Side-chain substitutions in a nanobody against a Deinococcus RHS repeat protein

The target was an RHS repeat protein from Deinococcus, modelled with this sequence: MGGLRVCERGDTTYLLDRSGRVRSLTYARLVPDNRLWVRQSYDRAGRLTGLSVNWSGFAGRLLDVRGSFDARGRLVKETGFRARGVTTPLGSYLRAVPRGLTC

The starting nanobody, numbered sequentially along the chain, was: QLQLVESGGGLVQAGGSMRLSCAASGTISFDIMGWHRQAPGKQRELVARIISGSTYYDDSVKGRFTISRDNTKNTVYLQMNSLKVEDTAVYYCAAAKPFTPDNPDSGKSYWGQGTQVTVSS

This is the structural model for those sequences.
Amino acid sequence: MGGLRVCERGDTTYLLDRSGRVRSLTYARLVPDNRLWVRQSYDRAGRLTGLSVNWSGFAGRLLDVRGSFDARGRLVKETGFRARGVTTPLGSYLRAVPRGLTC
Amino acid sequence: QLQLVESGGGLVQAGGSMRLSCAASGTISFDIMGWHRQAPGKQRELVARIISGSTYYDDSVKGRFTISRDNTKNTVYLQMNSLKVEDTAVYYCAAAKPFTPDNPDSGKSYWGQGTQVTVSS
């Protein structure tokens, strides 16, 4: 996290580089007996490169996956743990970076 | 109000069988359903879960317990065979929908009030 500035808005935390470009977007949904944690990673050009999704709760560990994206923004690789029966596409967890984000 | 209602508990001899049922009141269908239990003086623990037909069991009940689901009745079952004294507990039904970013109610879990299962030697 060296050299990155933290910007928090609602349930979302952004890490910004010195030029103000978002390098990381993290959000969580914490309810009794269920927990979702999502991190989106960006390169220096502001392109989405990675997604990490962790979901656990009363039904145990459900997702612990990492996705990689190509230059066109397409998910091209998924690795990690996905419980059988959990079919939610990783892309459904993505949040857009707000236009005009200021801290 | 949406409620999960367990039934089927009671007293049974070791080696016997018992079937628990859990019905959701209302028309909401859940993607994730499961059973937990809490023995006296112990923490609540996951016994079994079912997600889109795929099952998981705690090692302590594997081969003896079977979780199943009747989606037409919004009901989940736990068949318990070869019961042991250590299976004595309050059994709780639980259900949830998956987290989705656009639904503020997503990921919310619902619990029943529990049903006592007592296994005597």

All structures and binding outcomes described here were computed, and none was measured.

The nanobody substitution P104S, in CDR3, left predicted binding about the same. The proline's backbone had formed a hydrogen bond with target R29, whereas the serine only grazed that residue, and nanobody P98 lost its packing against target W55. Neither contact appeared essential, and the starting design was kept.

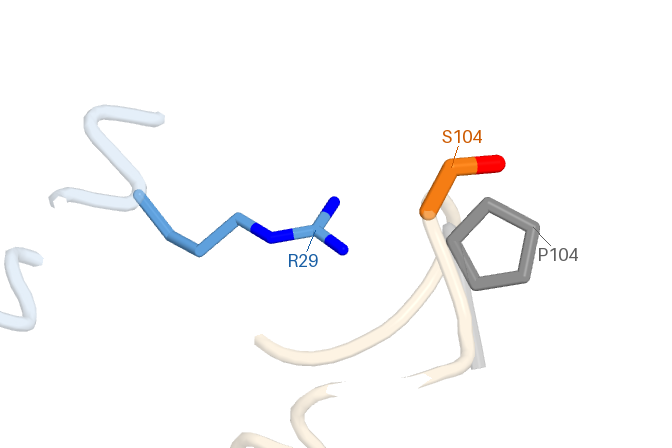
P104S beside target R29, with the old side chain in gray, the new one in orange and the target in blue. Throughout, dashed lines are the polar contacts of just the one model drawn; the text goes by what most predictions agree on, which may be fewer bonds.

I51L + S54T, in CDR2, was predicted to destabilize the complex. I51 had rested against target G85 and V86, and S54 against target R84, but the variant could not be placed reliably on the target. Both substitutions were conservative yet altered side-chain branching, so this patch may have been sensitive to shape.

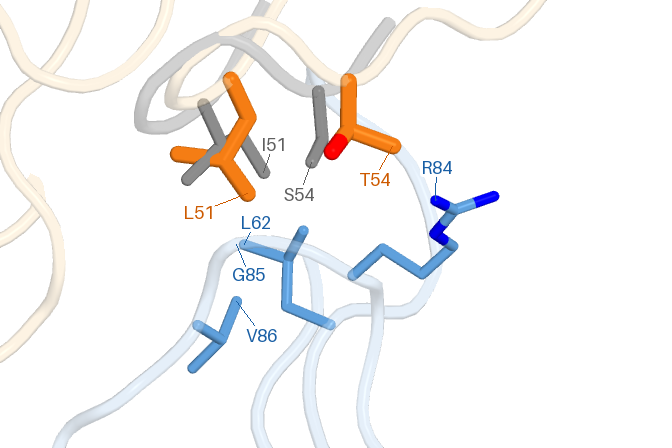
I51L + S54T with target L62, R84, G85 and V86.

Predicted affinity fell sharply with I51A + F99Y. Alanine removed most of the side chain that had met target G85 and V86. Tyrosine added a hydroxyl to a CDR3 ring lodged among target R29, V31, N34, R35, L36 and W55. Either lost packing or a poorly accommodated polar group could have been responsible, and no dependable structure emerged to distinguish them.

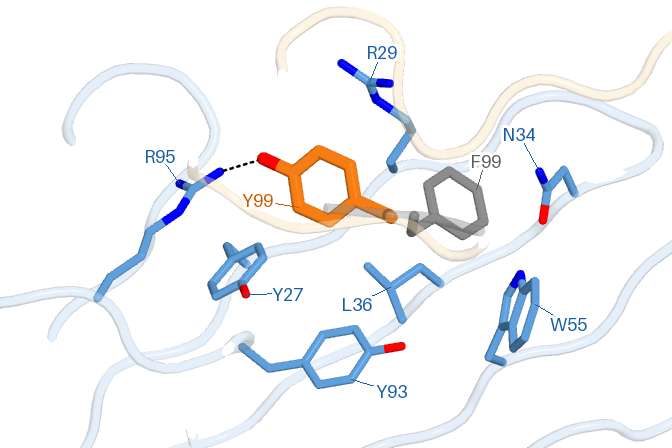
F99Y among target R29, N34, L36, W55 and Y93.

I51L + P101W came out far behind the starting design in the prediction. P101, in CDR3, had lain against target S92 and Y93, and the variant's binding geometry was uncertain. Tryptophan may have been too bulky there, although the accompanying leucine prevented a clean assignment.

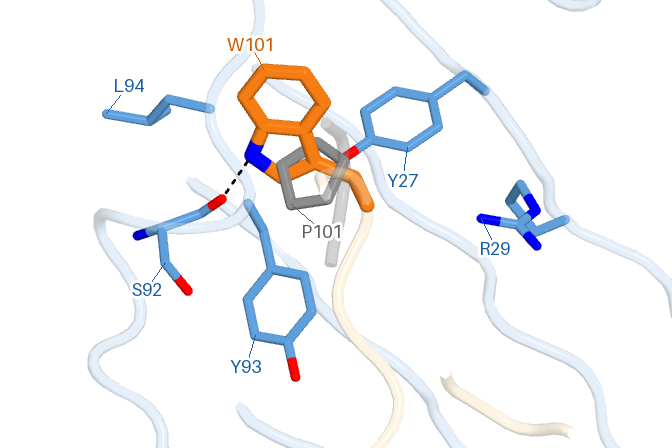
P101W near target Y27, R29, S92, Y93 and L94.

N103T made no appreciable difference to predicted binding. The backbone hydrogen bond from N103 to target R29 disappeared, and threonine found no lasting contact in its place. Neighboring CDR3 residues also bonded to R29, which may have made this link dispensable. The substitution was not kept.

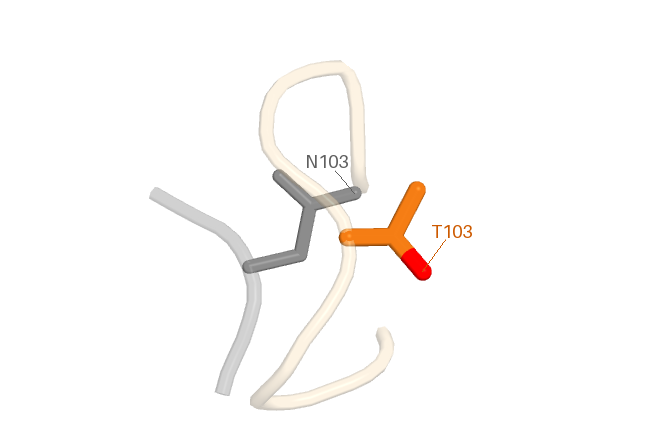
N103T, with no target residue close enough to be drawn.

P98A + P104S was predicted to stabilize the complex and became the best design so far. Alanine lay against target W55 as proline had, while S104 again gave up the backbone bond to target R29. Because P104S alone had been neutral, the gain probably came from P98A, by itself or together with the serine. The contacts did not explain it, though removing proline's backbone constraint may have let the loop settle better.

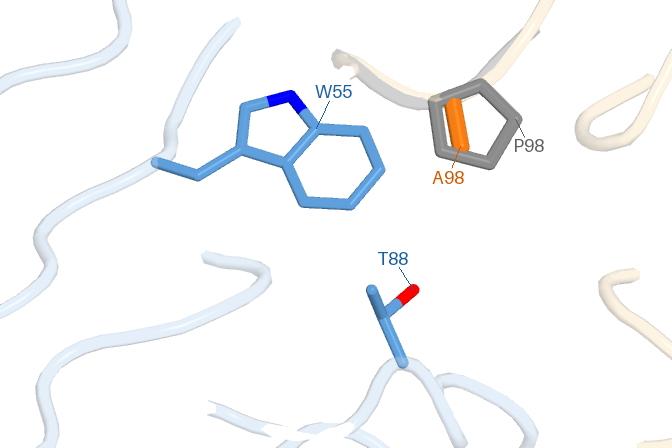
P98A with target W55 and T88.

When A95Y + F99W was added to this design, predicted binding was weaker. Position 95 only brushed target F58 with either side chain. F99 had touched target R29, N34, R35, L36 and W55, but tryptophan retained just R29 and L36, suggesting that the larger ring fitted poorly. Nanobody K97 gained a backbone hydrogen bond to target N34, while N103 lost its bond to target R29 and S109 its packing on target F58.

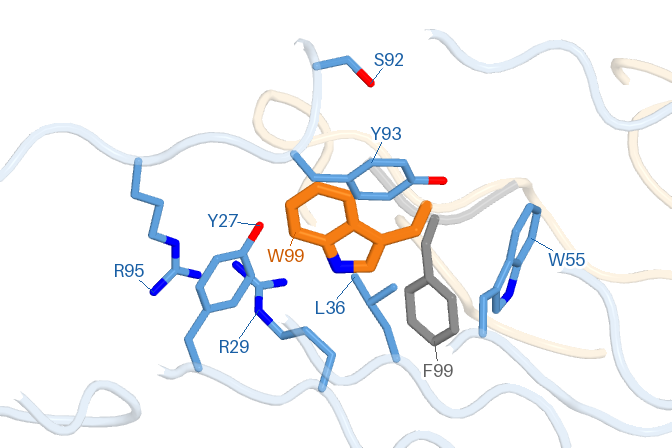
F99W among target Y27, R29, L36, W55 and Y93.

I51H was computed to be strongly unfavorable. Isoleucine had packed against target G85 and V86, and with histidine no reliable arrangement of the complex was found. This single substitution isolated position 51: a flat, polar ring seemed a poor replacement for a branched hydrocarbon, in keeping with the setbacks in variants containing I51L or I51A.

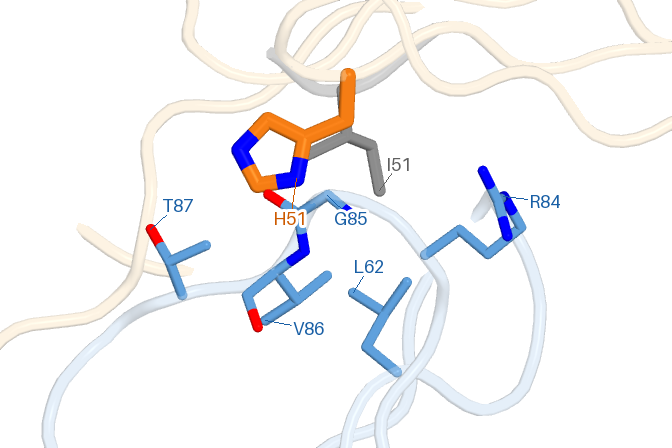
I51H beside target L62 and R84 through T87.

With P101Q, predicted affinity rose, and the substitution was carried forward. Proline had touched target S92 and Y93. Glutamine reached target Y27, Y93 and R95, hydrogen-bonded to the backbone of L94, and used its own backbone to bond with R95. Unlike proline, it could donate hydrogen bonds from both side chain and backbone, which plausibly suited this target loop. Nanobody W111 meanwhile stopped packing against target D33.

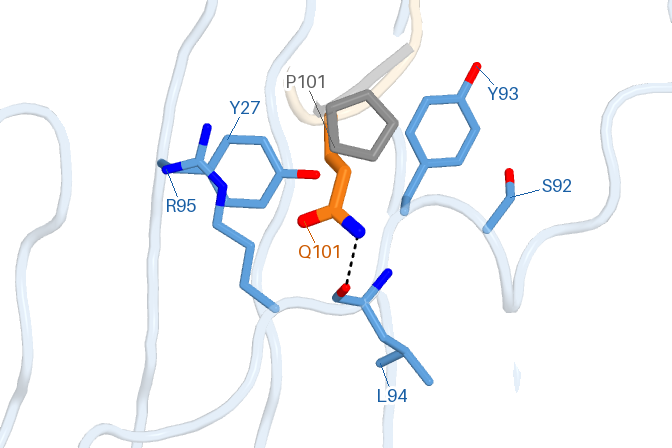
P101Q with target Y27 and S92 through R95.

I32Y, in CDR1, came out level with the best design so far in the prediction and was set aside. Isoleucine had contacted target W55 and F58, whereas tyrosine met F58 and A59. Nanobody Q101 gained a hydrogen bond to target R95, but H36 lost its bond to the target F58 backbone, and L46 and R49 no longer packed against target A59. The gains and losses apparently cancelled.

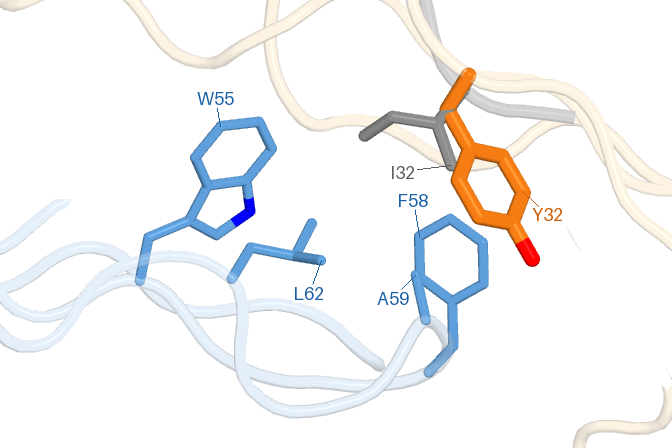
I32Y near target W55, F58, A59 and L62.

Predicted binding was much weaker for F99N + G107K. Asparagine hydrogen-bonded to target N34 and still touched L36 and W55, but lacked the ring's packing against R29, N34 and R35. Lysine forfeited glycine's backbone bond to target N34 and scarcely reached V31. Nanobody S109 gained contact with target D33, while R49 loosened its hold on target A59 and L62, and Q101 left target Y93. New polar bonds seemed unable to replace aromatic packing, although losing a flexible glycine may also have mattered.

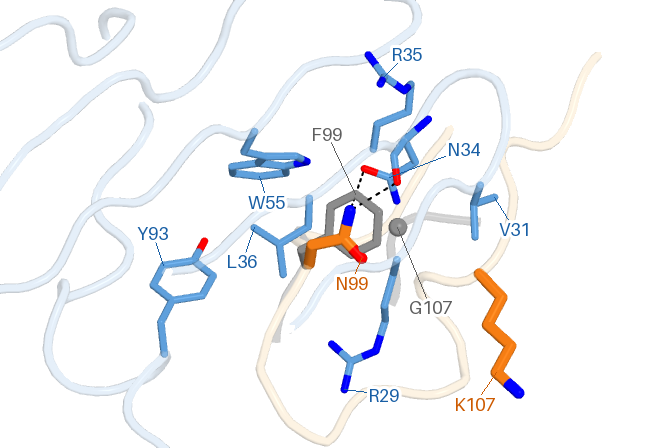
F99N + G107K with target R29, V31, N34, L36 and W55.

Q101A + D102Y came out ahead in the prediction and became the best design so far. Alanine gave up glutamine's wider contacts but kept the packing on target Y93 and the backbone bond to R95. Where D102 had merely skimmed target R29 and R95, tyrosine lay against R95 and hydrogen-bonded to the backbone of A96. Nanobody F99 regained target V31, and W111 again packed against target D33. An aromatic ring pairs well with arginine, and the small alanine may have made room for it, but neither substitution was tested alone.

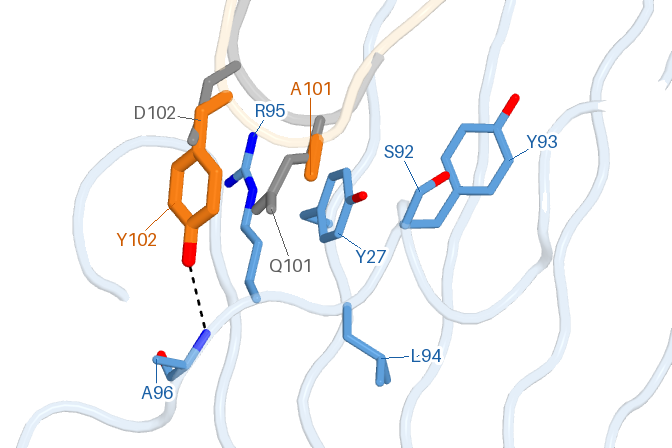
Q101A + D102Y beside target Y27 and S92 through A96.

S109A was computed to be neutral and was not adopted. Alanine preserved the packing against target F58 but could not make serine's hydrogen bond to the backbone of target P32. That bond evidently added little, perhaps because water could satisfy the same groups.

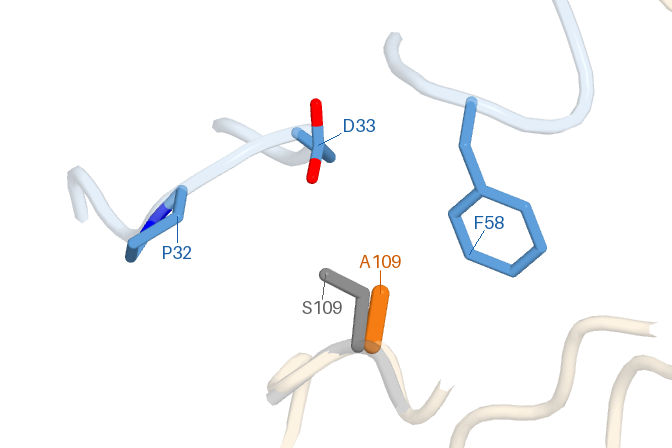
S109A with target P32, D33 and F58.

A101Y + S104F was predicted to destabilize the complex severely. Y101 packed against target Y93 and R95 but lost the backbone bond to R95. S104 had acquired a backbone bond to target R29 in the best design so far, whereas phenylalanine made no persistent contact. Nanobody Y102 also lost target R95 and A96, and F99 lost target V31, suggesting that the added bulk had displaced useful neighbors.

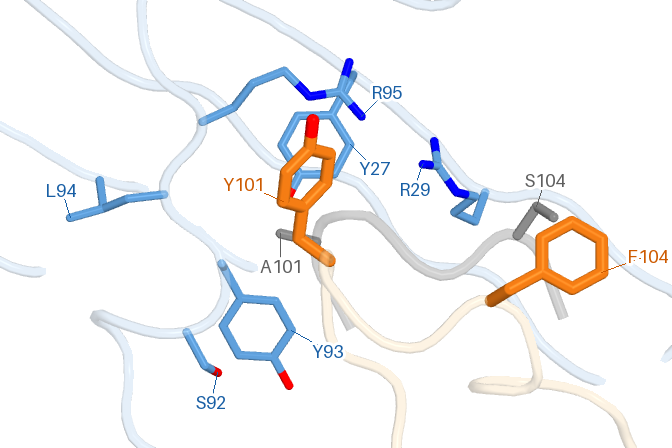
A101Y + S104F near target Y27, R29, Y93 and R95.

R49M + A101Y brought a large fall in predicted affinity. R49, in CDR2, had hydrogen-bonded to the backbone of target A59 and packed against A59 and L62. Methionine offered a long side chain without arginine's hydrogen-bond donors. No trustworthy geometry was obtained, and since A101Y had already appeared in an unfavorable variant, the loss could not be assigned to methionine alone.

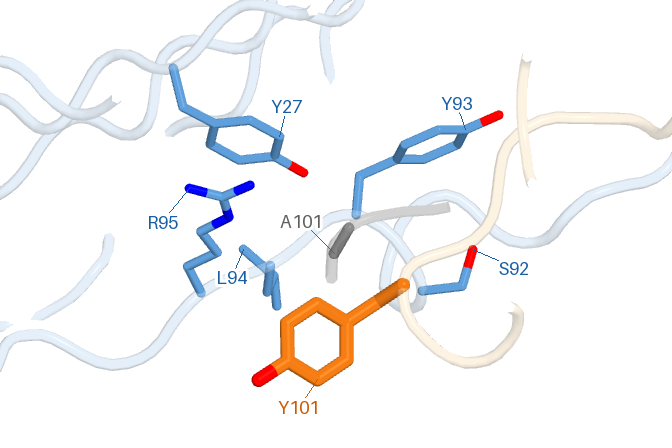
A101Y with target Y27 and S92 through R95.

S29T + A101P fell far behind in the prediction. Nanobody position 29 had no stable contact before or after. Proline kept the contacts with target Y93 and R95 and added S92, but neighboring Y102 lost its hydrogen bond to the target A96 backbone. These modest changes did not fully explain so large an effect; restored rigidity in CDR3 was one possible cause.

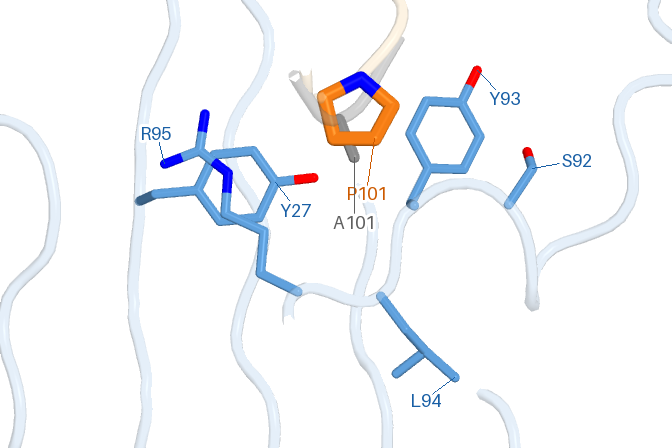
A101P beside target Y27, S92, Y93, L94 and R95.

Predicted affinity held steady with A94V + N103V, and the pair was not retained. Valine at 94 touched target F58 as alanine had, and valine at 103 kept the backbone bond to target R29, an interaction that did not require asparagine's side chain. Nanobody F99 slipped away from target V31 without evident net cost.

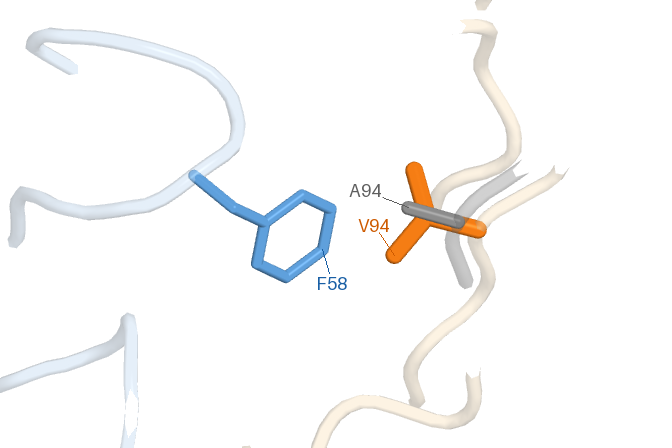
A94V next to target F58.

R49L + T100G was computed to be highly unfavorable. Leucine could not reproduce arginine's hydrogen bond to the target A59 backbone, and glycine may have slackened the loop where the T100 backbone had bonded to target R29. The variant had no well-defined placement on the target, so both explanations remained tentative.

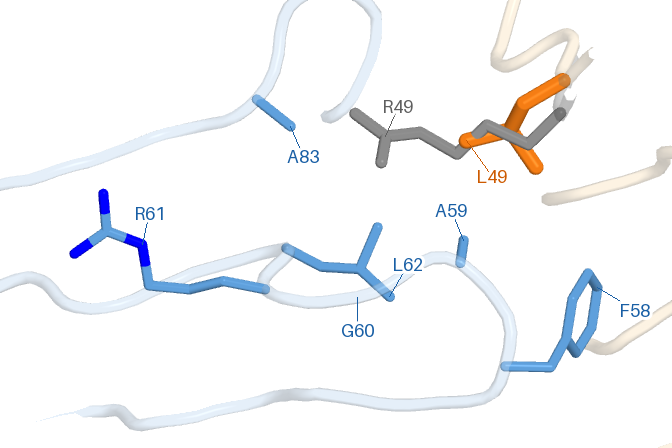
R49L with target F58 through L62 and A83.

D105W weakened predicted binding. Aspartate had only a glancing contact with target R29, and tryptophan formed no steady one. Nanobody A101 gained a backbone-to-backbone bond with target S92, but R49 lost target L62, F99 lost target V31, and S109 lost its bond to target P32. The aspartate may have helped indirectly, through loop shape or its negative charge near R29.

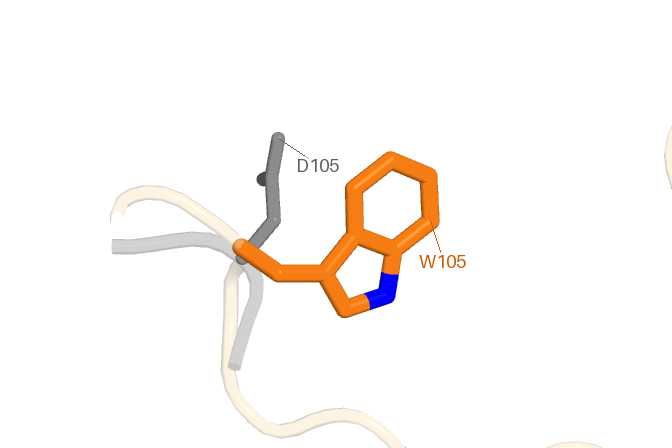
D105W, with no target residue near enough to be shown.

The best design overall carried P98A + P101A + D102Y + P104S, all in CDR3. It came out far ahead of the start in the prediction, with a confidently modelled interface. Its sequence was: QLQLVESGGGLVQAGGSMRLSCAASGTISFDIMGWHRQAPGKQRELVARIISGSTYYDDSVKGRFTISRDNTKNTVYLQMNSLKVEDTAVYYCAAAKAFTAYNSDSGKSYWGQGTQVTVSS

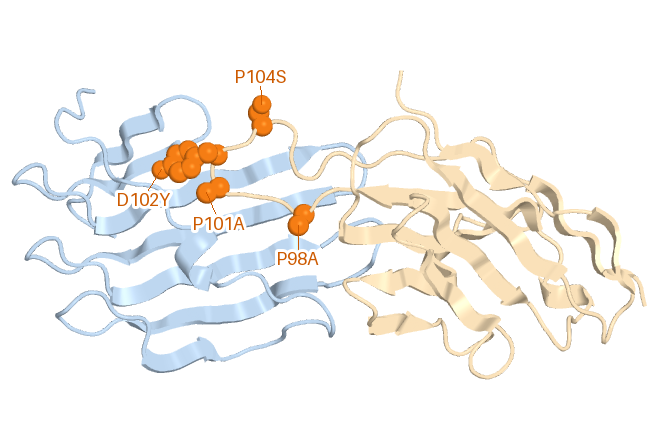
The whole final complex, with the target in pale blue, the nanobody in pale orange and the side chains that differ from the start as orange spheres.

Against this target, the predictions favored phenylalanine at nanobody position 99, seated among target R29, V31, N34, R35, L36 and W55. They also favored isoleucine at 51 against target L62, G85 and V86, and arginine at 49 bonded to the target A59 backbone. Every variant that replaced one of these fell behind, although only position 51 was changed alone. Nanobody I32, H36, A94, A96, S109 and W111 surrounded target F58, and the substitutions tried at 32, 94 and 109 were tolerated without benefit.

Elsewhere in CDR3, the predictions favored alanine at 98 beside target W55, a small residue at 101 with its backbone bonded to target R95, and tyrosine at 102 reaching target R95 and A96. Much of this loop held target R29 through its backbone, so conformation probably mattered as much as side-chain chemistry. The designs they disfavored included those with large aromatic residues at 101, 104 or 105, a proline restored beside Y102, or glycine at 100, though most of that evidence came from paired substitutions.